# Side-chain replacements in a minibinder for YneQ

The target is YneQ from Bacillales: MAFGIKKEELNLWKAVVASGEVALLTHYWYDERFPQYNTVTKAGCSNRQKLIRWGKSHGLKEEWLHERECFPHFDLIGKQEEEIVQIERKSNNAVLINGIK

The starting binder has 94 residues: SEEEIRRELRRIRRELERVFRNAEKKTEGIIELFRLLLRFLNILEETGGEDQEKLDQIFRDFFAVIEKHAGESSEAYKKLLSIFAKLQKVAERM

The two are predicted to dock like this:
Amino acid sequence: MAFGIKKEELNLWKAVVASGEVALLTHYWYDERFPQYNTVTKAGCSNRQKLIRWGKSHGLKEEWLHERECFPHFDLIGKQEEEIVQIERKSNNAVLINGIK
Amino acid sequence: SEEEIRRELRRIRRELERVFRNAEKKTEGIIELFRLLLRFLNILEETGGEDQEKLDQIFRDFFAVIEKHAGESSEAYKKLLSIFAKLQKVAERM
Repeated sequence: MAFGIKKEELNLWKAVVASGEVALLTHYWYDERFPQYNTVTKAGCSNRQKLIRWGKSHGLKEEWLHERECFPHFDLIGKQEEEIVQIERKSNNAVLINGIK
Repeated sequence: SEEEIRRELRRIRRELERVFRNAEKKTEGIIELFRLLLRFLNILEETGGEDQEKLDQIFRDFFAVIEKHAGESSEAYKKLLSIFAKLQKVAERM
């Protein structure tokens, strides 16, 4: 489960990702390696190549892609999270599911 | 599995109690973190991880505690932070 979001937001993110669109979901997250950050933004898409192209447009490397969960996704934290979310609020190239940040 | 999760929560509870008992100095940060982690464990055991609002409040409270005690560096305090990360992982699996 993901924290700081509703089940309906997580389900909506999964549905949009499954449709082949890039979708962003921000939730509470703690990692002792990065104690100054309290959120992560999951950027996912069922279309792996589309996600890689989207990621490259934001300076993300293909090797940073995670595939352990049901969809490929990037995990965005810190300054990179803030910058990418701000860009996508204006460009609408990805679907933003919630507005924690 | 459900049995594996229950076993992991019991291990973490024992670790939490040991870390607190063995803390050389029980600073305000250690006491606050200990109480928060007990609440986290109780919520997971009592609700099976189904109470989103209570879990969200745990995260908000945790971030407030670590901000308040940013200067804390004791070994016991660091172990309590690690226990939070472990409980987060267990909760994600539930």

The site comprises the target's N-terminus (Met1 to Ile5), Tyr28 on a strand, and the following loop from Trp29 to Asn38. Binder helices 3 and 4 face it. Every structure and binding outcome here is computed rather than measured. Each variant is made from, and compared with, the best design so far, and replacements always refer to the binder.

## Gly71→Lys and Lys89→Arg

Neither Gly71, in a loop, nor Lys89, on helix 4, steadily touches the target. Do these replacements raise predicted binding?

Result: They don't; binding is flat. Neither new side chain finds a lasting partner, and packing elsewhere merely shifts.

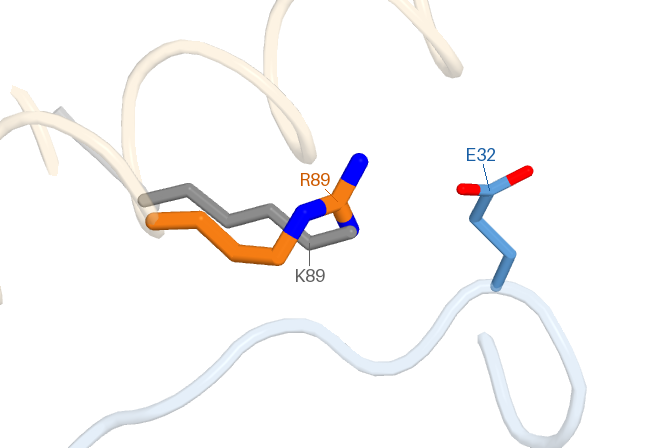
Lys89→Arg near target Glu32, with the old side chain gray, the new one orange and target residues blue. Here and below, any dashes link polar atoms that lie close in one sampled model; the text follows the consensus of the predictions, so the two can differ.

## Glu50→Lys and Phe62→His

Loop residue Glu50 makes no steady contact, while Phe62 on helix 3 packs against target Tyr30. Does this variant retain less predicted affinity?

Result: Yes, it retains less. His62 still meets Tyr30 and Lys50 stays free. A smaller, more polar ring may cover the tyrosine less well, though the charge reversal could also matter.

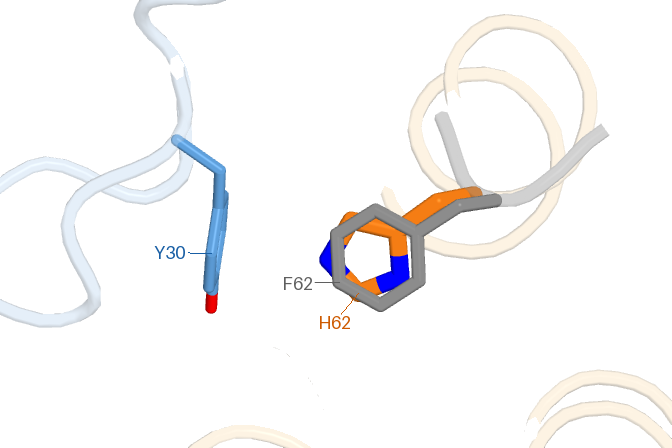
Phe62→His beside target Tyr30.

## Gln52→Trp and Gln88→Met

Gln52 on helix 3 hydrogen-bonds to the backbone of target Ala2. Gln88 on helix 4 bonds to target Tyr30's backbone and packs against that residue. Do the replacements make a weaker predicted binder?

Result: Yes, far weaker, with no reliable placement on the target. Losing two amides that grip the target's backbone is a plausible cause.

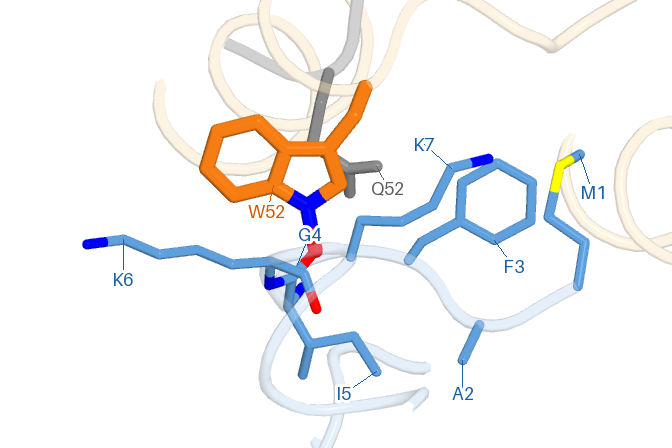
Gln52→Trp by target residues Met1 to Lys7.

## Asp56→Met and Gln88→Phe

Asp56 on helix 3 hydrogen-bonds to the backbone of target Gly4, and Gln88 holds target Tyr30. Would these replacements disrupt modelled binding?

Result: Yes, severely, and the binder's position becomes uncertain. Both new side chains are hydrophobic and probably leave the target's backbone groups without partners.

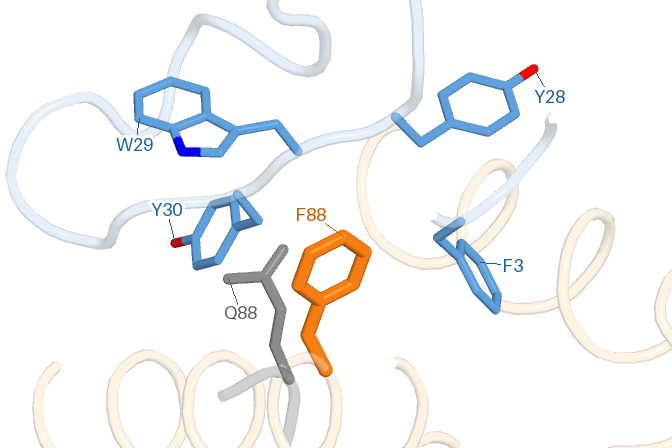
Gln88→Phe among target Phe3, Tyr28, Trp29 and Tyr30.

## Gly49→Asn and Phe59→Val

Loop residue Gly49 grazes target Met1, while Phe59 on helix 3 rests against target Phe3 and Tyr28. Is the variant expected to bind better or worse?

Result: Far worse, with no dependable arrangement of the complex. Valine is probably too short to bridge the two rings, although losing glycine's flexibility may contribute.

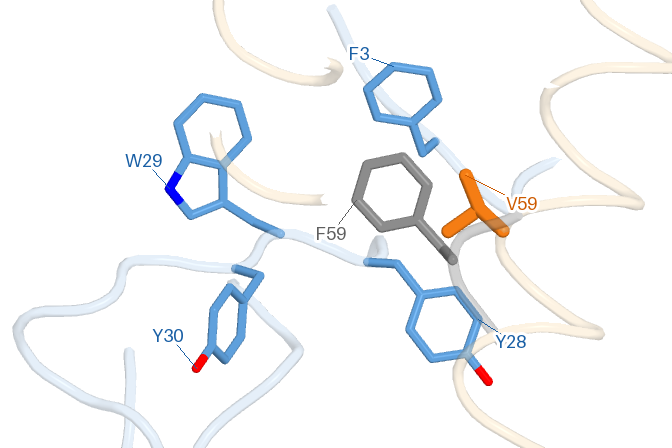
Phe59→Val facing target Phe3, Tyr28, Trp29 and Tyr30.

## Leu55→Met and Ala85→Leu

Leu55 on helix 3 contacts target Met1 and Phe3, and Ala85 on helix 4 lies against target Tyr30. Does this pair raise predicted binding?

Result: It doesn't; it lowers it sharply, and no convincing complex emerges. Leucine may crowd Tyr30, or methionine may fit the N-terminus poorly.

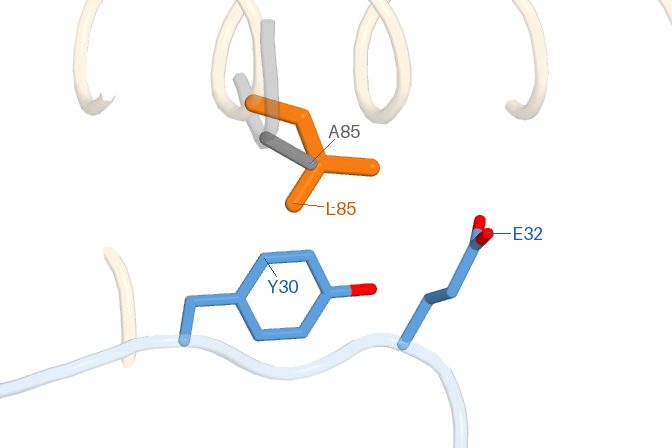
Ala85→Leu near target Tyr30 and Glu32.

## Phe59→Met and Ala85→Asp

Phe59 spans target Phe3 and Tyr28, and Ala85 touches target Tyr30. Does this variant retain less computed affinity?

Result: Yes, much less, and its docking is unresolved. Methionine lacks a flat aromatic face, while aspartate adds bulk and negative charge near target Glu32. Either could be responsible.

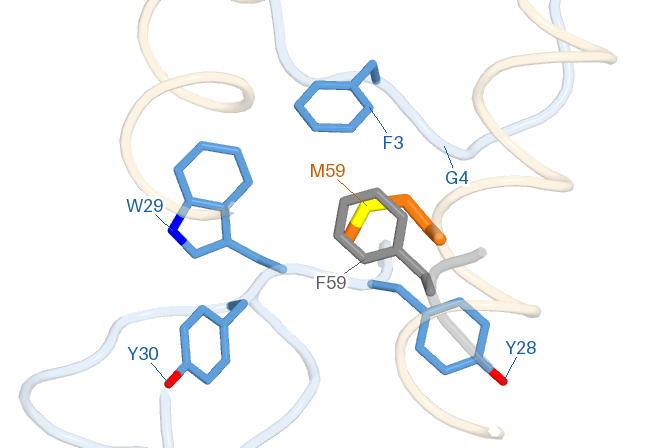
Phe59→Met among target Phe3, Gly4, Tyr28, Trp29 and Tyr30.

## Ala85→Glu and Glu92→Arg

Ala85 sits against target Tyr30. Glu92, late in helix 4, packs on target Phe3 and shares a backbone-to-backbone hydrogen bond with target Met1. Is the variant a weaker predicted binder?

Result: Yes, far weaker, with no trustworthy binding position. Crowding at 85 is again plausible, and arginine may be unwelcome near target Lys42.

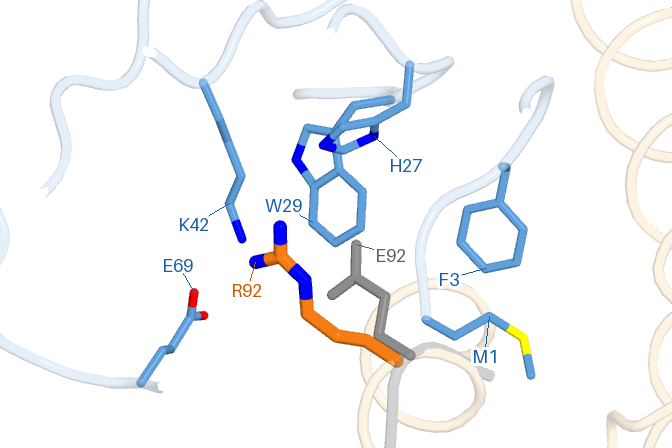
Glu92→Arg with target Met1, Phe3, Trp29, Lys42 and Glu69 nearby.

## Ala85→Asn and Glu92→Gln

The same positions, which touch target Tyr30, Met1 and Phe3, now receive neutral amides. Would this disrupt modelled binding?

Result: Yes, though less drastically. Asn85 still meets Tyr30, and Gln92 keeps the Met1 bond while trading Phe3 for target Trp29. Binder Arg60 and Phe63 lose target Tyr28, perhaps because extra bulk at 85 shifts the helices.

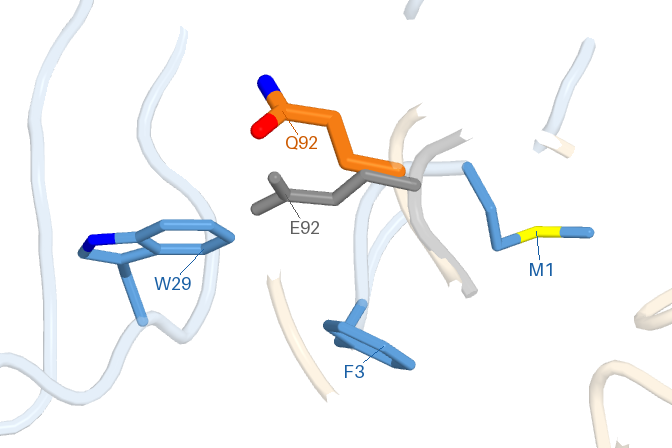
Glu92→Gln beside target Met1, Phe3 and Trp29.

## Lys25→Val and Ile66→Lys

Loop residue Lys25 has no steady target contact, and Ile66 on helix 3 only brushes target Tyr30 and Pro35. Is the variant expected to bind better or worse?

Result: Better, and it becomes the best design so far. Lys66 packs along Tyr30 and hydrogen-bonds to target Asn38 and the backbone of Pro35. Binder Arg60 gains a bond to target Tyr28, while Phe63 leaves Tyr30. Val25 stays off the interface, so lysine's long chain and polar tip are the likelier explanation.

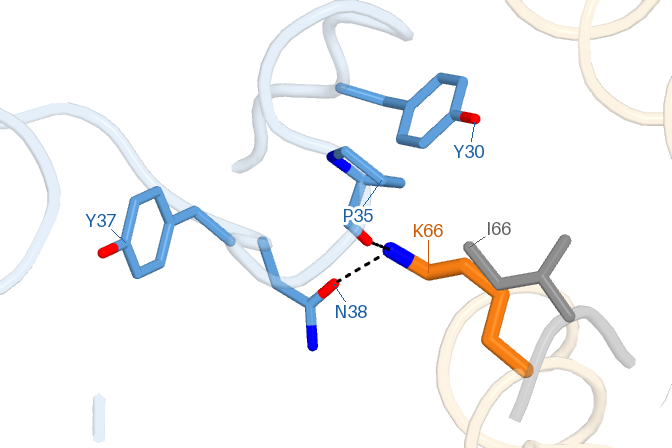
Ile66→Lys with target Tyr30, Pro35, Tyr37 and Asn38.

## Asp56→Tyr and Arg60→Asn

Both helix 3 residues now pack against target Tyr28. Arg60 also hydrogen-bonds to it, and Asp56 to target Gly4's backbone. Do the replacements raise predicted binding?

Result: They don't; it falls steeply, and the binder has no well-defined position. Tyrosine probably cannot reproduce aspartate's short-range bond, and asparagine lacks arginine's reach.

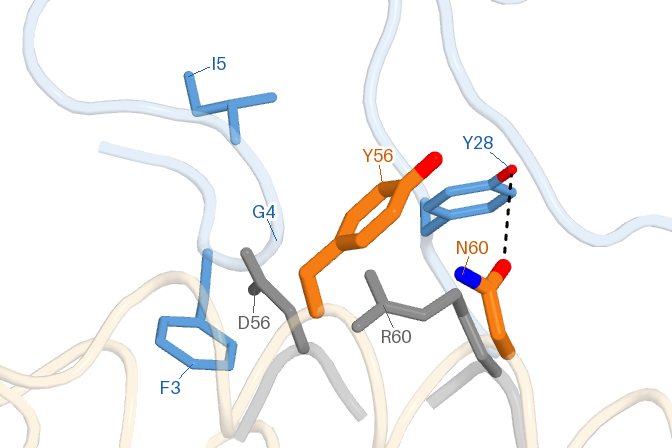
Asp56→Tyr and Arg60→Asn near target Phe3, Gly4, Ile5 and Tyr28.

## Gly29→Ala and Glu50→Ser

Neither Gly29 on helix 2 nor loop residue Glu50 steadily contacts the target. Does this variant retain less predicted affinity?

Result: No, about the same, so Gly29 and Glu50 stay. Both new residues remain off the interface, and Asp56 loses its packing on target Tyr28 at no evident cost.

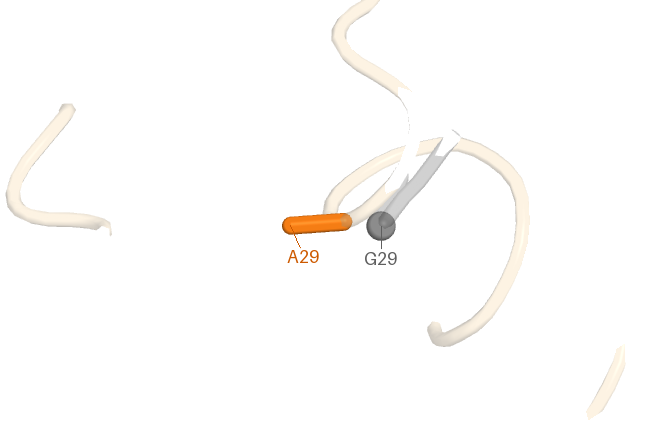
Gly29→Ala, with no target residue close enough to draw.

## Lys66→Ile and Gly71→Ser

Lys66 engages target Tyr30, Pro35 and Asn38, whereas Gly71 has no steady partner. Do these replacements make a weaker predicted binder?

Result: Yes, weaker. Ile66 only skims Tyr30 and Pro35, Ser71 remains free, and Asp56 and Arg60 lose target Tyr28. Since Val25 is still present, this strengthens the case for Lys66, although Ser71 could play a part.

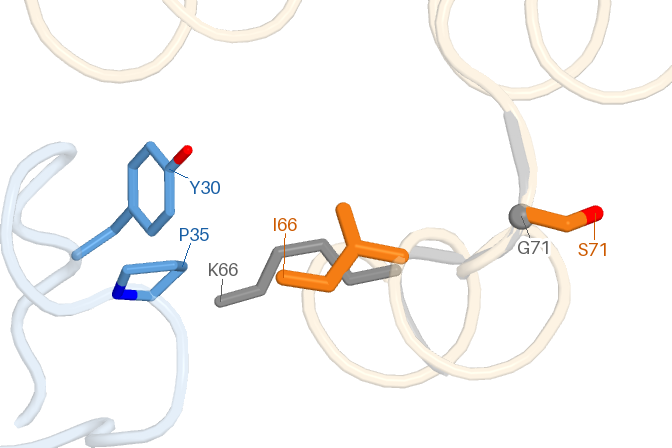
Lys66→Ile and Gly71→Ser, with the old binder laid onto the new pose and target Tyr30 and Pro35 drawn.

## Phe84→His and Ala91→Phe

On helix 4, Phe84 packs against target Tyr30 and Ala91 against target Phe3. Would these replacements disrupt modelled binding?

Result: Yes, severely, leaving no credible bound arrangement. A ring at 91 may collide with Phe3, while histidine may give Tyr30 a poorer hydrophobic surface.

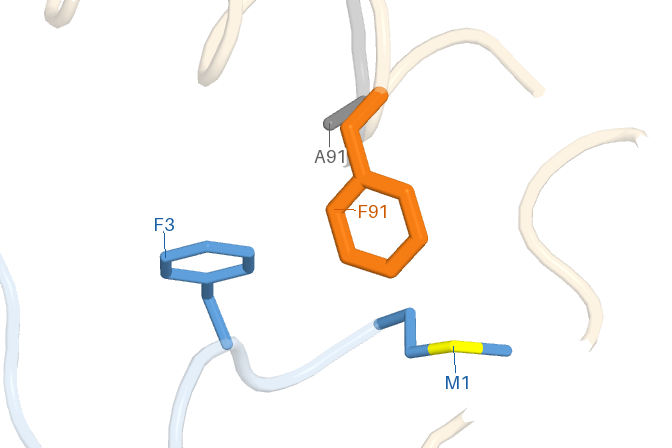
Ala91→Phe next to target Met1 and Phe3.

## Lys89→Arg and Glu92→Ala

Lys89 has no steady partner, and in the best design so far Glu92 only packs against target Phe3. Is the variant expected to bind better or worse?

Result: Better, so both replacements carry forward. Ala92 makes the backbone bond to target Met1 and packs on target Trp29. Arg89 just reaches target Glu32, while Ala85 gains Glu32 and Gln88 gains Trp29. Arg89 brought no gain alongside Lys71, which hints that the small, uncharged alanine helps helix 4 settle. Similar contacts appeared earlier without benefit, so they are not the whole explanation.

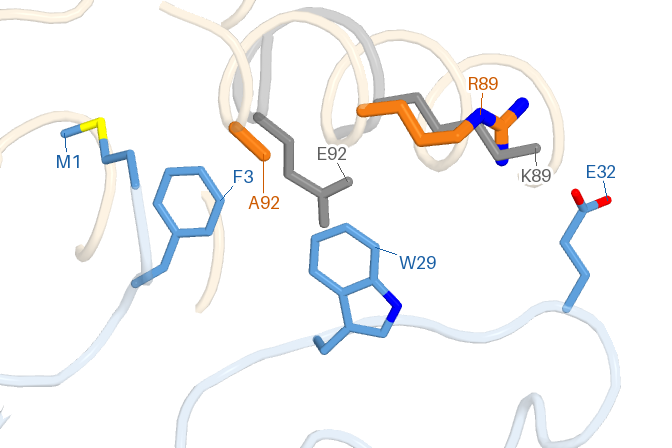
Glu92→Ala and Lys89→Arg with target Met1, Phe3, Trp29 and Glu32.

## Gly29→Ala and Glu50→Lys

Binder Gly29 and Glu50 still lack steady target contacts. Does this pair raise predicted binding?

Result: It doesn't; binding is flat, and neither is kept. Both remain off the interface, though Ala92 adds contact with target Phe3. This tolerance of Lys50 points toward His62 as the cause of the earlier loss.

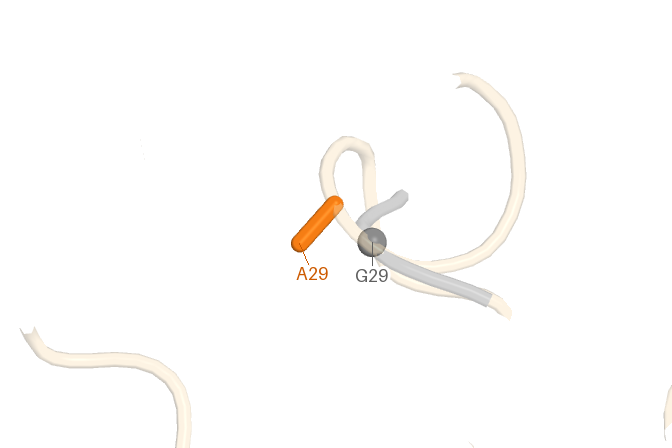
Gly29→Ala, too far from the target for any of its residues to appear.

## Leu41→Val and Ala70→Lys

Leu41 on helix 2 and Ala70 in a loop have no lasting target partners. Does this variant retain less computed affinity?

Result: No, about the same, and it is not adopted. The contacts are unchanged, as suits replacements outside the interface.

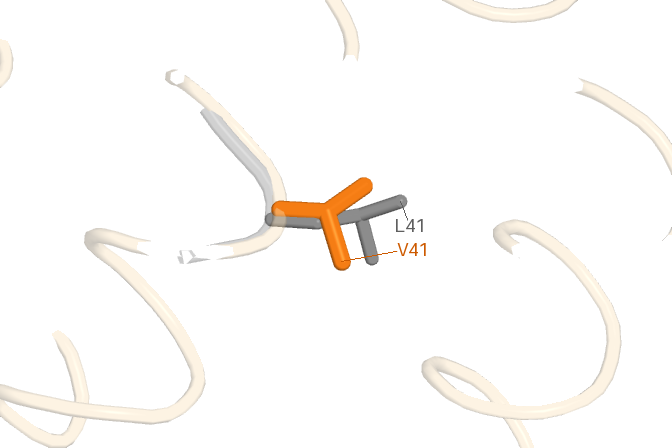
Leu41→Val, with no target residue within drawing range.

## Asp56→Ala and Phe59→Tyr

Asp56 bonds to target Gly4's backbone, and Phe59 packs against target Phe3 and Tyr28. Do these replacements make a weaker predicted binder?

Result: Yes, far weaker. Tyr59 keeps both contacts and adds target Trp29, but Ala56 cannot make the Gly4 bond. Gln52 also loses its bond to target Ala2, and Arg60 and Phe63 leave Tyr28. A loosened grip on the N-terminus is a likely cause, though tyrosine's hydroxyl may contribute.

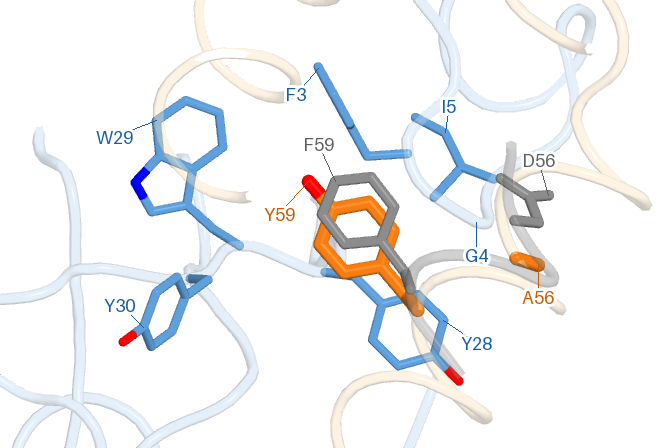
Phe59→Tyr and Asp56→Ala among target Phe3, Gly4, Ile5, Tyr28, Trp29 and Tyr30.

## The best design and what YneQ favors

The best design carries Lys25→Val, Ile66→Lys, Lys89→Arg and Glu92→Ala: SEEEIRRELRRIRRELERVFRNAEVKTEGIIELFRLLLRFLNILEETGGEDQEKLDQIFRDFFAVKEKHAGESSEAYKKLLSIFAKLQRVAARM

It is predicted to bind far better than the starting binder, with a confidently modelled interface.

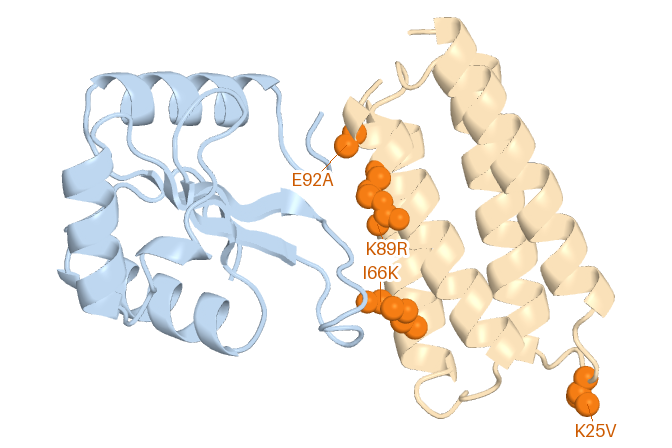
The final complex, with the target pale blue, the binder pale orange and side chains that differ from the start as orange spheres.

The predictions favor a hydrophobic center: binder Leu55 against target Phe3, Phe59 across Phe3 and Tyr28, Phe63 on Tyr28, and Phe62 and Phe84 on Tyr30. Small alanines appear to suit binder positions 85, 91 and 92, where helix 4 approaches target Tyr30, Phe3 and Trp29.

Around that center, they favor polar side chains that reach the target's backbone: Gln52 to Ala2, Asp56 to Gly4, Gln88 to Tyr30, and Lys66 to Pro35 and Tyr37, with a further bond to Asn38. Binder Arg60 lies against target Tyr28, and Ser82 bonds to target Glu32.

Because replacements come in pairs, individual effects remain inferences. Still, the predictions argue against swapping those polar anchors for hydrophobic residues, replacing the phenylalanines at 59, 62 or 84, or enlarging positions 85 and 91. Changes confined to positions away from the interface make little predicted difference.